# Redesigning a minibinder against VacJ

The target is VacJ from Brumimicrobium: MNEPITINRNAVLIIPKQAFFDWANSVFPEDPTNATDYSEYNTYLIAEDSFQDNAEEALENYWEFIFENELFDISTDDDDWPKDLTWELFKSFFNFHFSSIVTDLEDNPFYMEN

The starting minibinder is: MSKRRRKLMERLAADLEKFIEKNKIGQLSENVFILKLTEKEYKQLERFIMKLGGGGMNIDAEAVKVGDYYIVRLTIN

Modelled complex:
């Protein structure tokens, strides 16, 4: 019987850009991926104080995981991934949308991993 | 589930099956496998578990690090 709460997390929505699609299509040219296939995007919950004026600072501890997770959605074989996952490449692949206020409207707990 | 997410889950399940066949060193039952994984492969397995668990697949992994490798008992229900 919990009230809605604002949680102690920030959120970031990851939105692929054309460079990401160009890479994906270079790996699987017979099964094209394009923006119209993305009816939804991945959202990541990050530490509460993460949002800052500088995106690199805001994502300092997360962007490598995010990058790998987004690439994994296309190919589970990391031999298909770009050789050097750099911040500059990450920015060329994705736009980021931050939210510093995240309100949970459900009153039941999150799932627990066993 | 959206069409995109459903297609993703199907691909991940097929790829996990290939990953298990490539890395298994034994099989205790139809759904219980013993894998020998490098650290890189263990990280890959963790990604499979995270993604497929969200899709309703029940995957349990028990791992012990032995030298530079992980020996993993993988149960898929």
């Amino acid at each position: 019987m919990n009230e809605p709460i604002t949680i102690n997390r920030n959120a970031v929505l990851i939105i692929p850009k054309q460079a990401f699609f160009d890479w994906a299509n270079s790996v699987f040219p017979e099964d094209p991926t394009n923006a119209t296939d993305y009816s939804e995007y991945n959202t990541y919950l990050i530490a509460e104080d993460s949002f800052q004026d500088n995106a690199e600072e805001a994502l300092e501890n997360y962007w490598e995981f995010i990058f790998e997770n987004e690439l994994f959605d296309i190919s589970t074989d990391d031999d298909d991934w770009p050789k050097d996952l750099t911040w500059e490449l990450f920015k060329s692949f994705f736009n980021f949308h931050f939210s510093s206020i995240v309100t949970d409207l459900e009153d039941n707990p999150f799932y627990m991993e066993n | 589930m959206s069409k995109r997410r459903r297609k993703l889950m199907e691909r991940l399940a097929a790829d996990l099956e290939k990953f298990i066949e490539k890395n298994k060193i034994g099989q205790l039952s139809e759904n219980v496998f013993i894998l020998k994984l490098t650290e890189k492969e263990y990280k890959q397995l963790e990604r499979f578990i995270m993604k497929l668990g969200g899709g309703g697949m029940n995957i349990d992994a028990e791992a012990v690090k032995v030298g530079d490798y992980y020996i993993v008992r993988l149960t898929i229900n």

All structures and outcomes here are computed, so every change in binding is a prediction rather than a measurement.

## L8F/Q44I/R47M/K51L

Incorporating L8F/Q44I/R47M/K51L is predicted to reduce affinity sharply. In the starting binder, L8 on helix 1 rests against the target's D73. On helix 2, Q44 hydrogen-bonds to the backbone of the target's T76, while R47 and K51 form salt bridges with its E68 and D73. Both also lie against the target's F72.

The variant cannot be placed reliably, so its contacts are unknown. Hydrophobic replacements probably suit this acidic surface poorly, and the starting design remains the parent sequence.

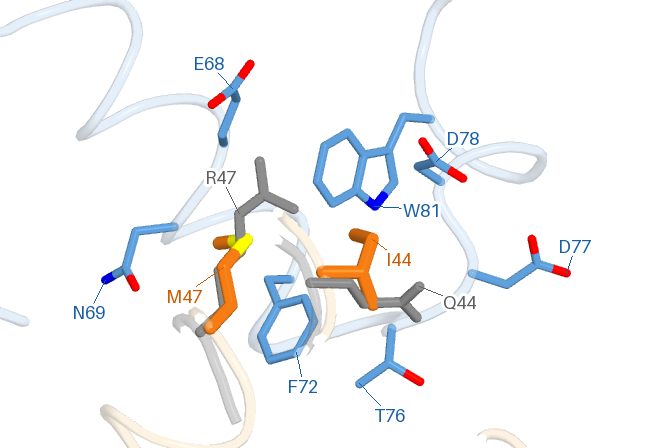
R47M and Q44I near target residues E68, F72, T76 and W81, with old side chains in gray, new ones in orange and target residues in blue. Throughout, dashed lines are the polar contacts of just the one model drawn; the text goes by what most predictions agree on, which may be fewer bonds.

## Q44R

If Q44R is engineered into this binder, the target is expected to find it a tighter partner. Arginine keeps glutamine's hydrogen bond to the target's T76 backbone, adds hydrogen bonding to that residue and settles against T76 and D77. A longer, positive side chain plausibly suits this acidic loop, even though the binder's K43 loses its salt bridge to the target's E68. Q44R joins the parent sequence.

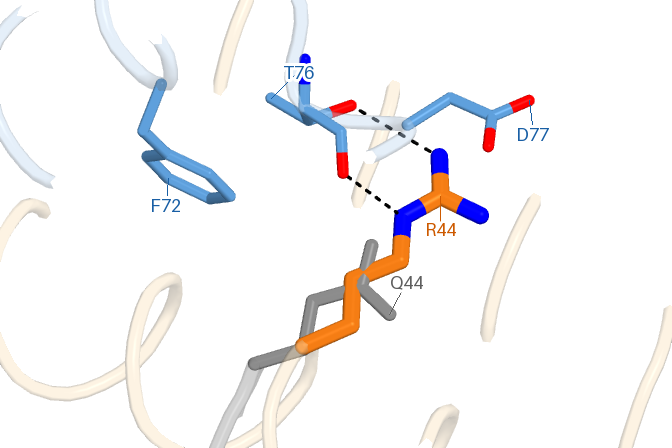
Q44R beside the target's F72, T76 and D77.

## R4K/K51Q

Variant R4K/K51Q behaves as a badly compromised binder in the predictions. On helix 1, R4 lies against the target's Y38 and pairs with D73, whereas lysine turns to E40. Glutamine at binder position 51 still reaches the target's N69, F72 and D73, but its salt bridge becomes a neutral hydrogen bond.

D73 thus loses charged partners on both helices, a possible cause of the decline. Neither change is kept.

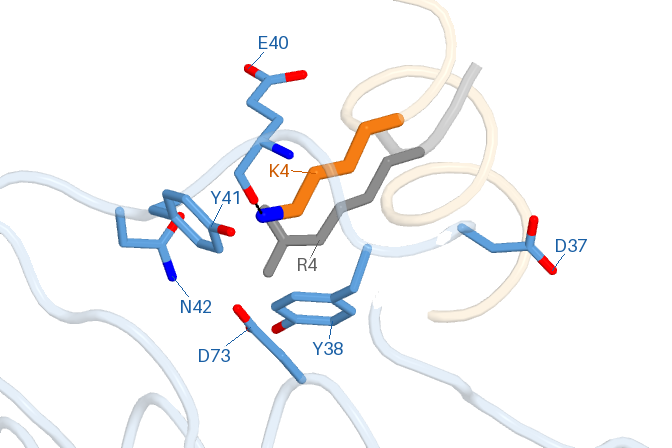
R4K among the target's Y38, E40 and D73.

## S2Y/K7Y

What S2Y/K7Y does to predicted binding is leave it about as is. The binder's S2, in the loop before helix 1, gives up a hydrogen bond to the target's E40, and tyrosine finds no lasting partner. Y7 only grazes the target's D31, where K7 makes a salt bridge.

These contacts may be dispensable, or offset by new salt bridges from the binder's R44 to the target's D77 and D78. The parent sequence stays the same.

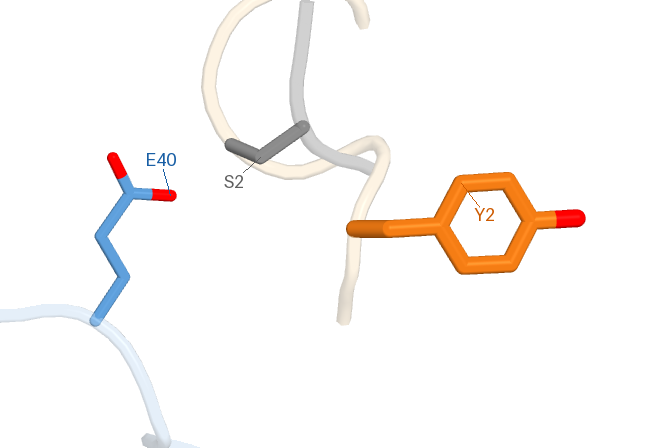
S2Y near the target's E40.

## R4E/K7N

Incorporating R4E/K7N is predicted to boost affinity. Glutamate at binder position 4 leaves the target's Y38 and D73 and hydrogen-bonds to S39, including its backbone. N7 drops the D31 salt bridge and makes no stable contact.

Removing positive charge beside an acidic target is a surprising way to improve. The explanation may lie partly with neighbors on helix 1: R5 now rests against the target's E40, and R11 gains a hydrogen bond to its I74 backbone. Both changes enter the parent sequence.

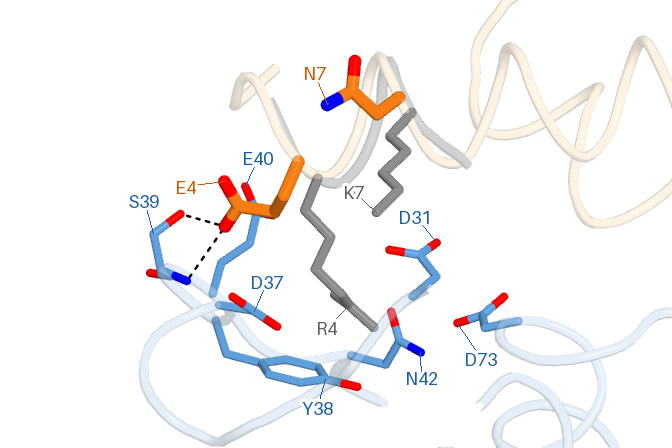
R4E and K7N with the target's D31, Y38, S39 and D73.

## K40Y/K51R

If K40Y/K51R is engineered into this binder, the target is expected to find it a far looser partner. K40 on helix 2 forms salt bridges with the target's D78 and D79, while tyrosine offers only a hydrogen bond and packing at D78. R51 keeps lysine's contacts with the target's F72 and D73 but loses N69.

The binder's R47 also slips off the target's W81. Lost charge at position 40 or a poorer fit at 51 could be responsible, and both lysines stay.

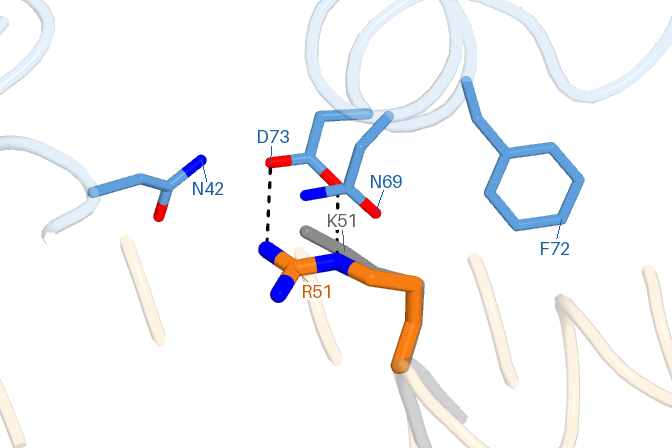
K51R beside the target's N69, F72 and D73.

## E4A/K43R/R44S/K51N

Variant E4A/K43R/R44S/K51N is modelled as a much weaker binder. A4 cannot make glutamate's hydrogen bonds to the target's S39, and R43 loses even lysine's faint contact with E68. S44 gives up the hold on the target's T76 and D77, while N51 retains only the hydrogen bond to N69.

Shortening and neutralizing the side chains at binder positions 44 and 51 is a likely cost, though the changes cannot be separated. The parent sequence is unchanged.

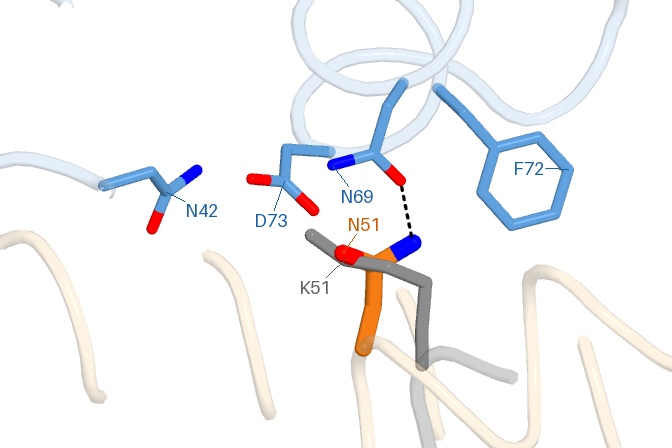
K51N with the target's N69, F72 and D73.

## R11I/D15Y

What R11I/D15Y does to computed binding is weaken it greatly. In the parent sequence, R11 on helix 1 hydrogen-bonds to the backbone of the target's D73 and I74, and D15 hydrogen-bonds to T76.

No trustworthy complex emerges for the variant. Isoleucine's side chain cannot donate hydrogen bonds, and tyrosine is much bulkier than aspartate, so either might disturb this polar patch. The pair is discarded.

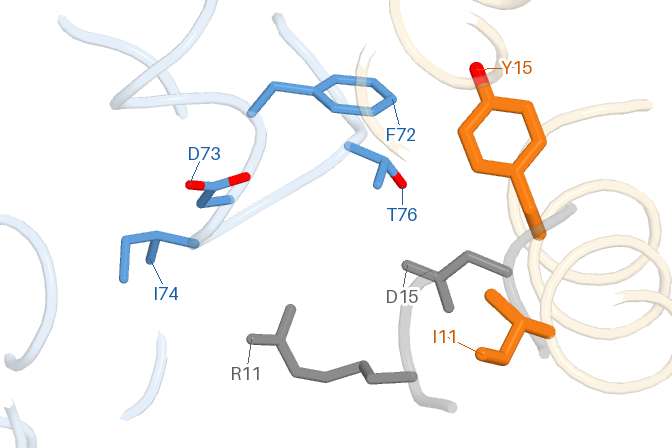
R11I and D15Y laid onto the parent sequence's pose, near the target's D73, I74 and T76.

## E4R/R44Q

Incorporating E4R/R44Q is predicted to reduce affinity. Both positions return to their starting residues: R4 trades the target's S39 for Y38, and Q44 keeps only the hydrogen bond to the T76 backbone. The binder's R5 also loses the target's E40 and N42.

The result fits the earlier benefit of arginine at position 44, though position 4 may contribute. E4 and R44 remain in the parent sequence.

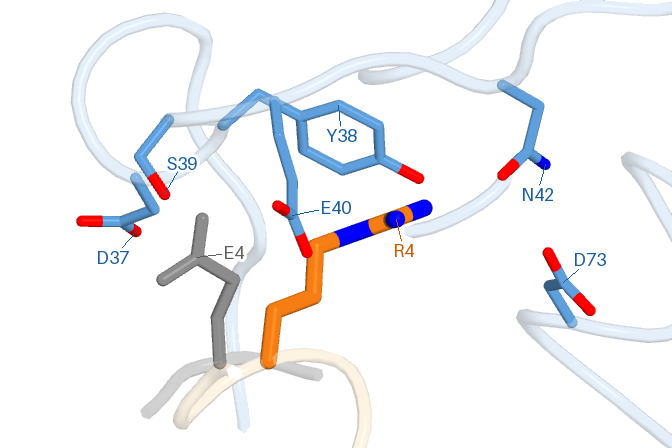
E4R near the target's Y38, S39 and E40.

## L8Y/R47N/M50L/G53Y

If L8Y/R47N/M50L/G53Y is engineered into this binder, the target is expected to hold it much more loosely. Y8 adds a hydrogen bond to the target's D73, and Y53 on helix 2 reaches its Y111. However, N47 loses arginine's contacts with the target's E68 and W81, keeping only F72. L50 merely brushes the target's F65, against which methionine sits.

The shorter reach at positions 47 and 50 may outweigh the additions, and the binder's S2 and E4 lose their hydrogen bonds too. Nothing carries forward.

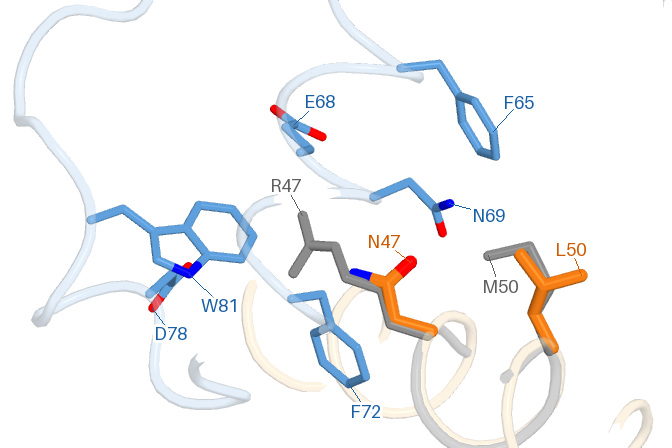
R47N and M50L facing the target's F65, E68, F72 and W81.

## S2V/R11Q/D15V/K43M

Variant S2V/R11Q/D15V/K43M comes out as a severely compromised binder in the predictions. Its position on the target is too uncertain to assign contacts.

The binder's S2 looked dispensable earlier, and K43 hardly meets the target's E68. Suspicion therefore falls on replacing R11 and D15, which again puts the hydrogen bonds to the target's D73, I74 and T76 at risk. The parent sequence stands.

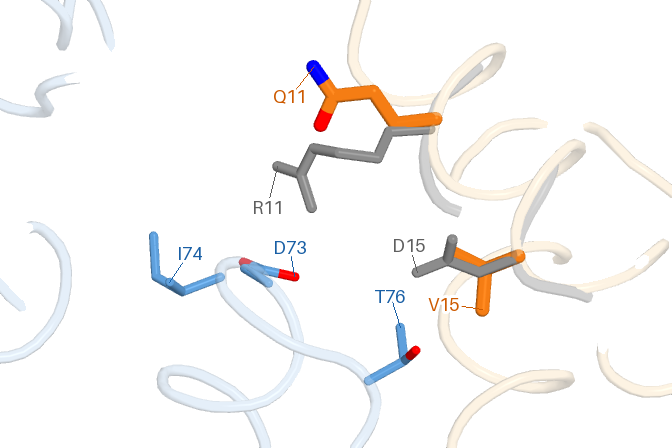
D15V and R11Q laid onto the parent sequence's pose, beside the target's D73, I74 and T76.

## R5L/L12N

What R5L/L12N does to predicted binding is weaken it substantially. R5 forms a salt bridge with the target's E40 and a hydrogen bond with N42, neither of which leucine can supply. L12 on helix 1 rests on the target's F72, whereas polar asparagine only skims F72 and T76.

Both a charge pair and a hydrophobic contact disappear, and either could matter. The variant is set aside.

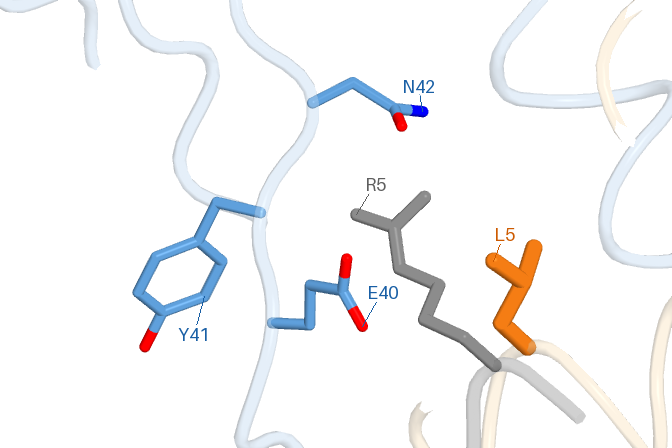
R5L near the target's E40, Y41 and N42.

## R5E

Incorporating R5E is predicted to cut affinity steeply. Glutamate loses arginine's bonds to the target's E40 and N42, and probably meets repulsion from E40. New salt bridges from the binder's R44 and R47 to the target's acidic loop do not make up the difference.

This lone change shows that position 5 matters to the prediction. Together with the leucine variant, it suggests a need for a positive hydrogen-bond donor, and R5 stays.

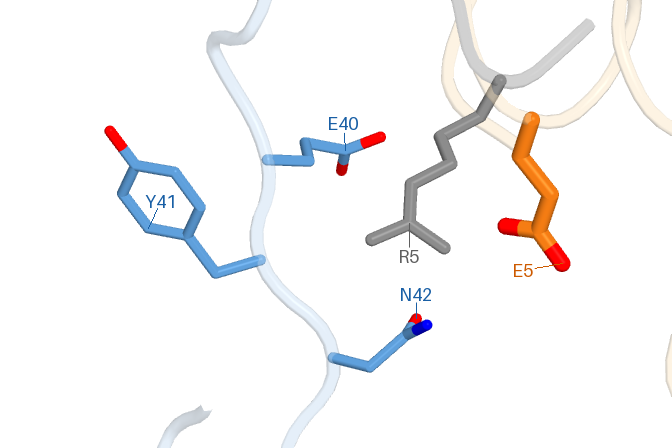
R5E beside the target's E40, Y41 and N42.

## I49V

If I49V is engineered into this binder, the target is expected to find it an essentially unchanged partner. Position 49 lies on helix 2, but neither residue makes lasting contact with the target. Trimming a methyl group there apparently matters little, and the parent sequence keeps isoleucine.

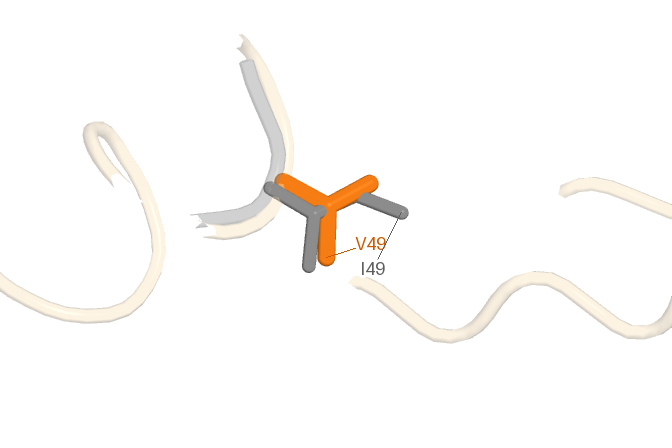
I49V, with no target residue close enough to be drawn.

## E4R/N7K/L12F/G53R

Variant E4R/N7K/L12F/G53R behaves as an improved binder in the predictions. R4 exchanges the target's S39 for packing and hydrogen bonding with Y38, while K7, like N7, has no stable partner. F12 extends leucine's contact with the target's F72 to D73 and T76. R53 forms a salt bridge with the target's E113, which glycine scarcely reaches.

Positions 4 and 7 simply regain their starting residues, which points toward the broader ring at 12, the new charge at 53, or both. All four changes enter the parent sequence.

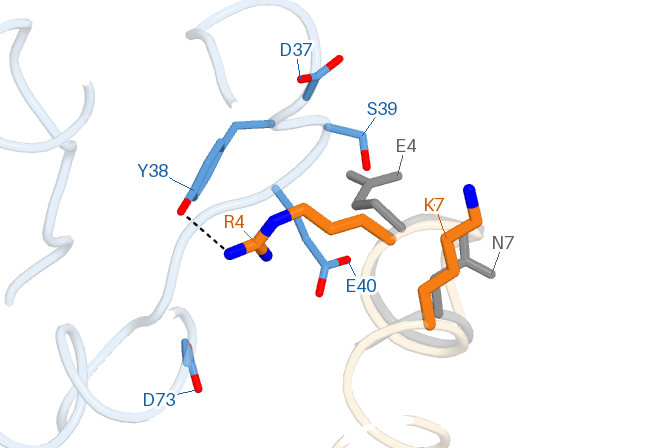
E4R and N7K near the target's Y38, S39 and E40.

## R47L/R53Q

What R47L/R53Q does to modelled binding is weaken it severely. L47 still lies against the target's F72 but loses W81 and the E68 salt bridge. Q53 lets go of the target's E113, and the binder's R44 loses part of its hold on T76 and D77.

Neutral replacements seem a poor match for these glutamates, although their separate costs are unknown. Both arginines stay.

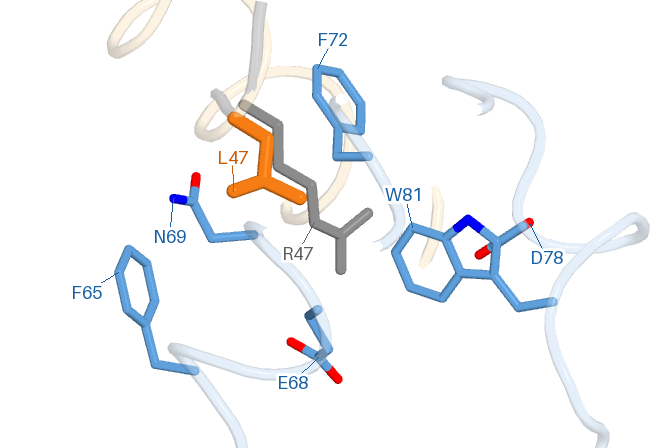
R47L among the target's E68, F72 and W81.

## The final design

The best design overall is: MSKRRRKLMERFAADLEKFIEKNKIGQLSENVFILKLTEKEYKRLERFIMKLRGGGMNIDAEAVKVGDYYIVRLTIN

It differs from the start by L12F/Q44R/G53R and is predicted to bind far better, with a confidently modelled interface.

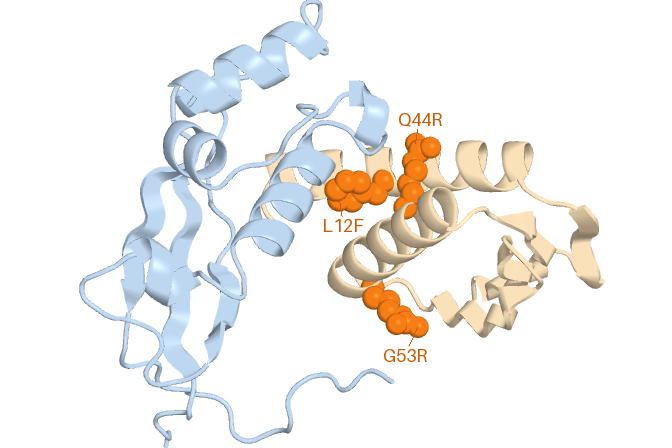
The final complex, with the target in pale blue, the binder in pale orange and side chains that differ from the start as orange spheres.

## What VacJ wants from a binder

The predictions favor long, positive side chains around a hydrophobic center. The clearest evidence is for arginine at binder position 5, facing the target's E40 and N42, and at 44, facing T76 and D77. Combined changes also support K40 for the target's D78 and D79, R47 for E68 and W81, K51 for N69 and D73, and R53 for E113.

At the center, the favored design places F12 and F48 against the target's F72, with M50 on F65 and L8 on D73. The binder's R11 and D15 supply hydrogen bonds along the target's D73 to T76 stretch. Binder positions 2, 7 and 49 appear more forgiving, and position 4 accommodates arginine or glutamate depending on context.

The predictions argue against an acid at position 5, against replacing R11 and D15 together, and against trading helix 2's salt bridges for neutral side chains. Charge alone may not suffice: every variant replacing K51 fares much worse, even with arginine, though each carries other changes too.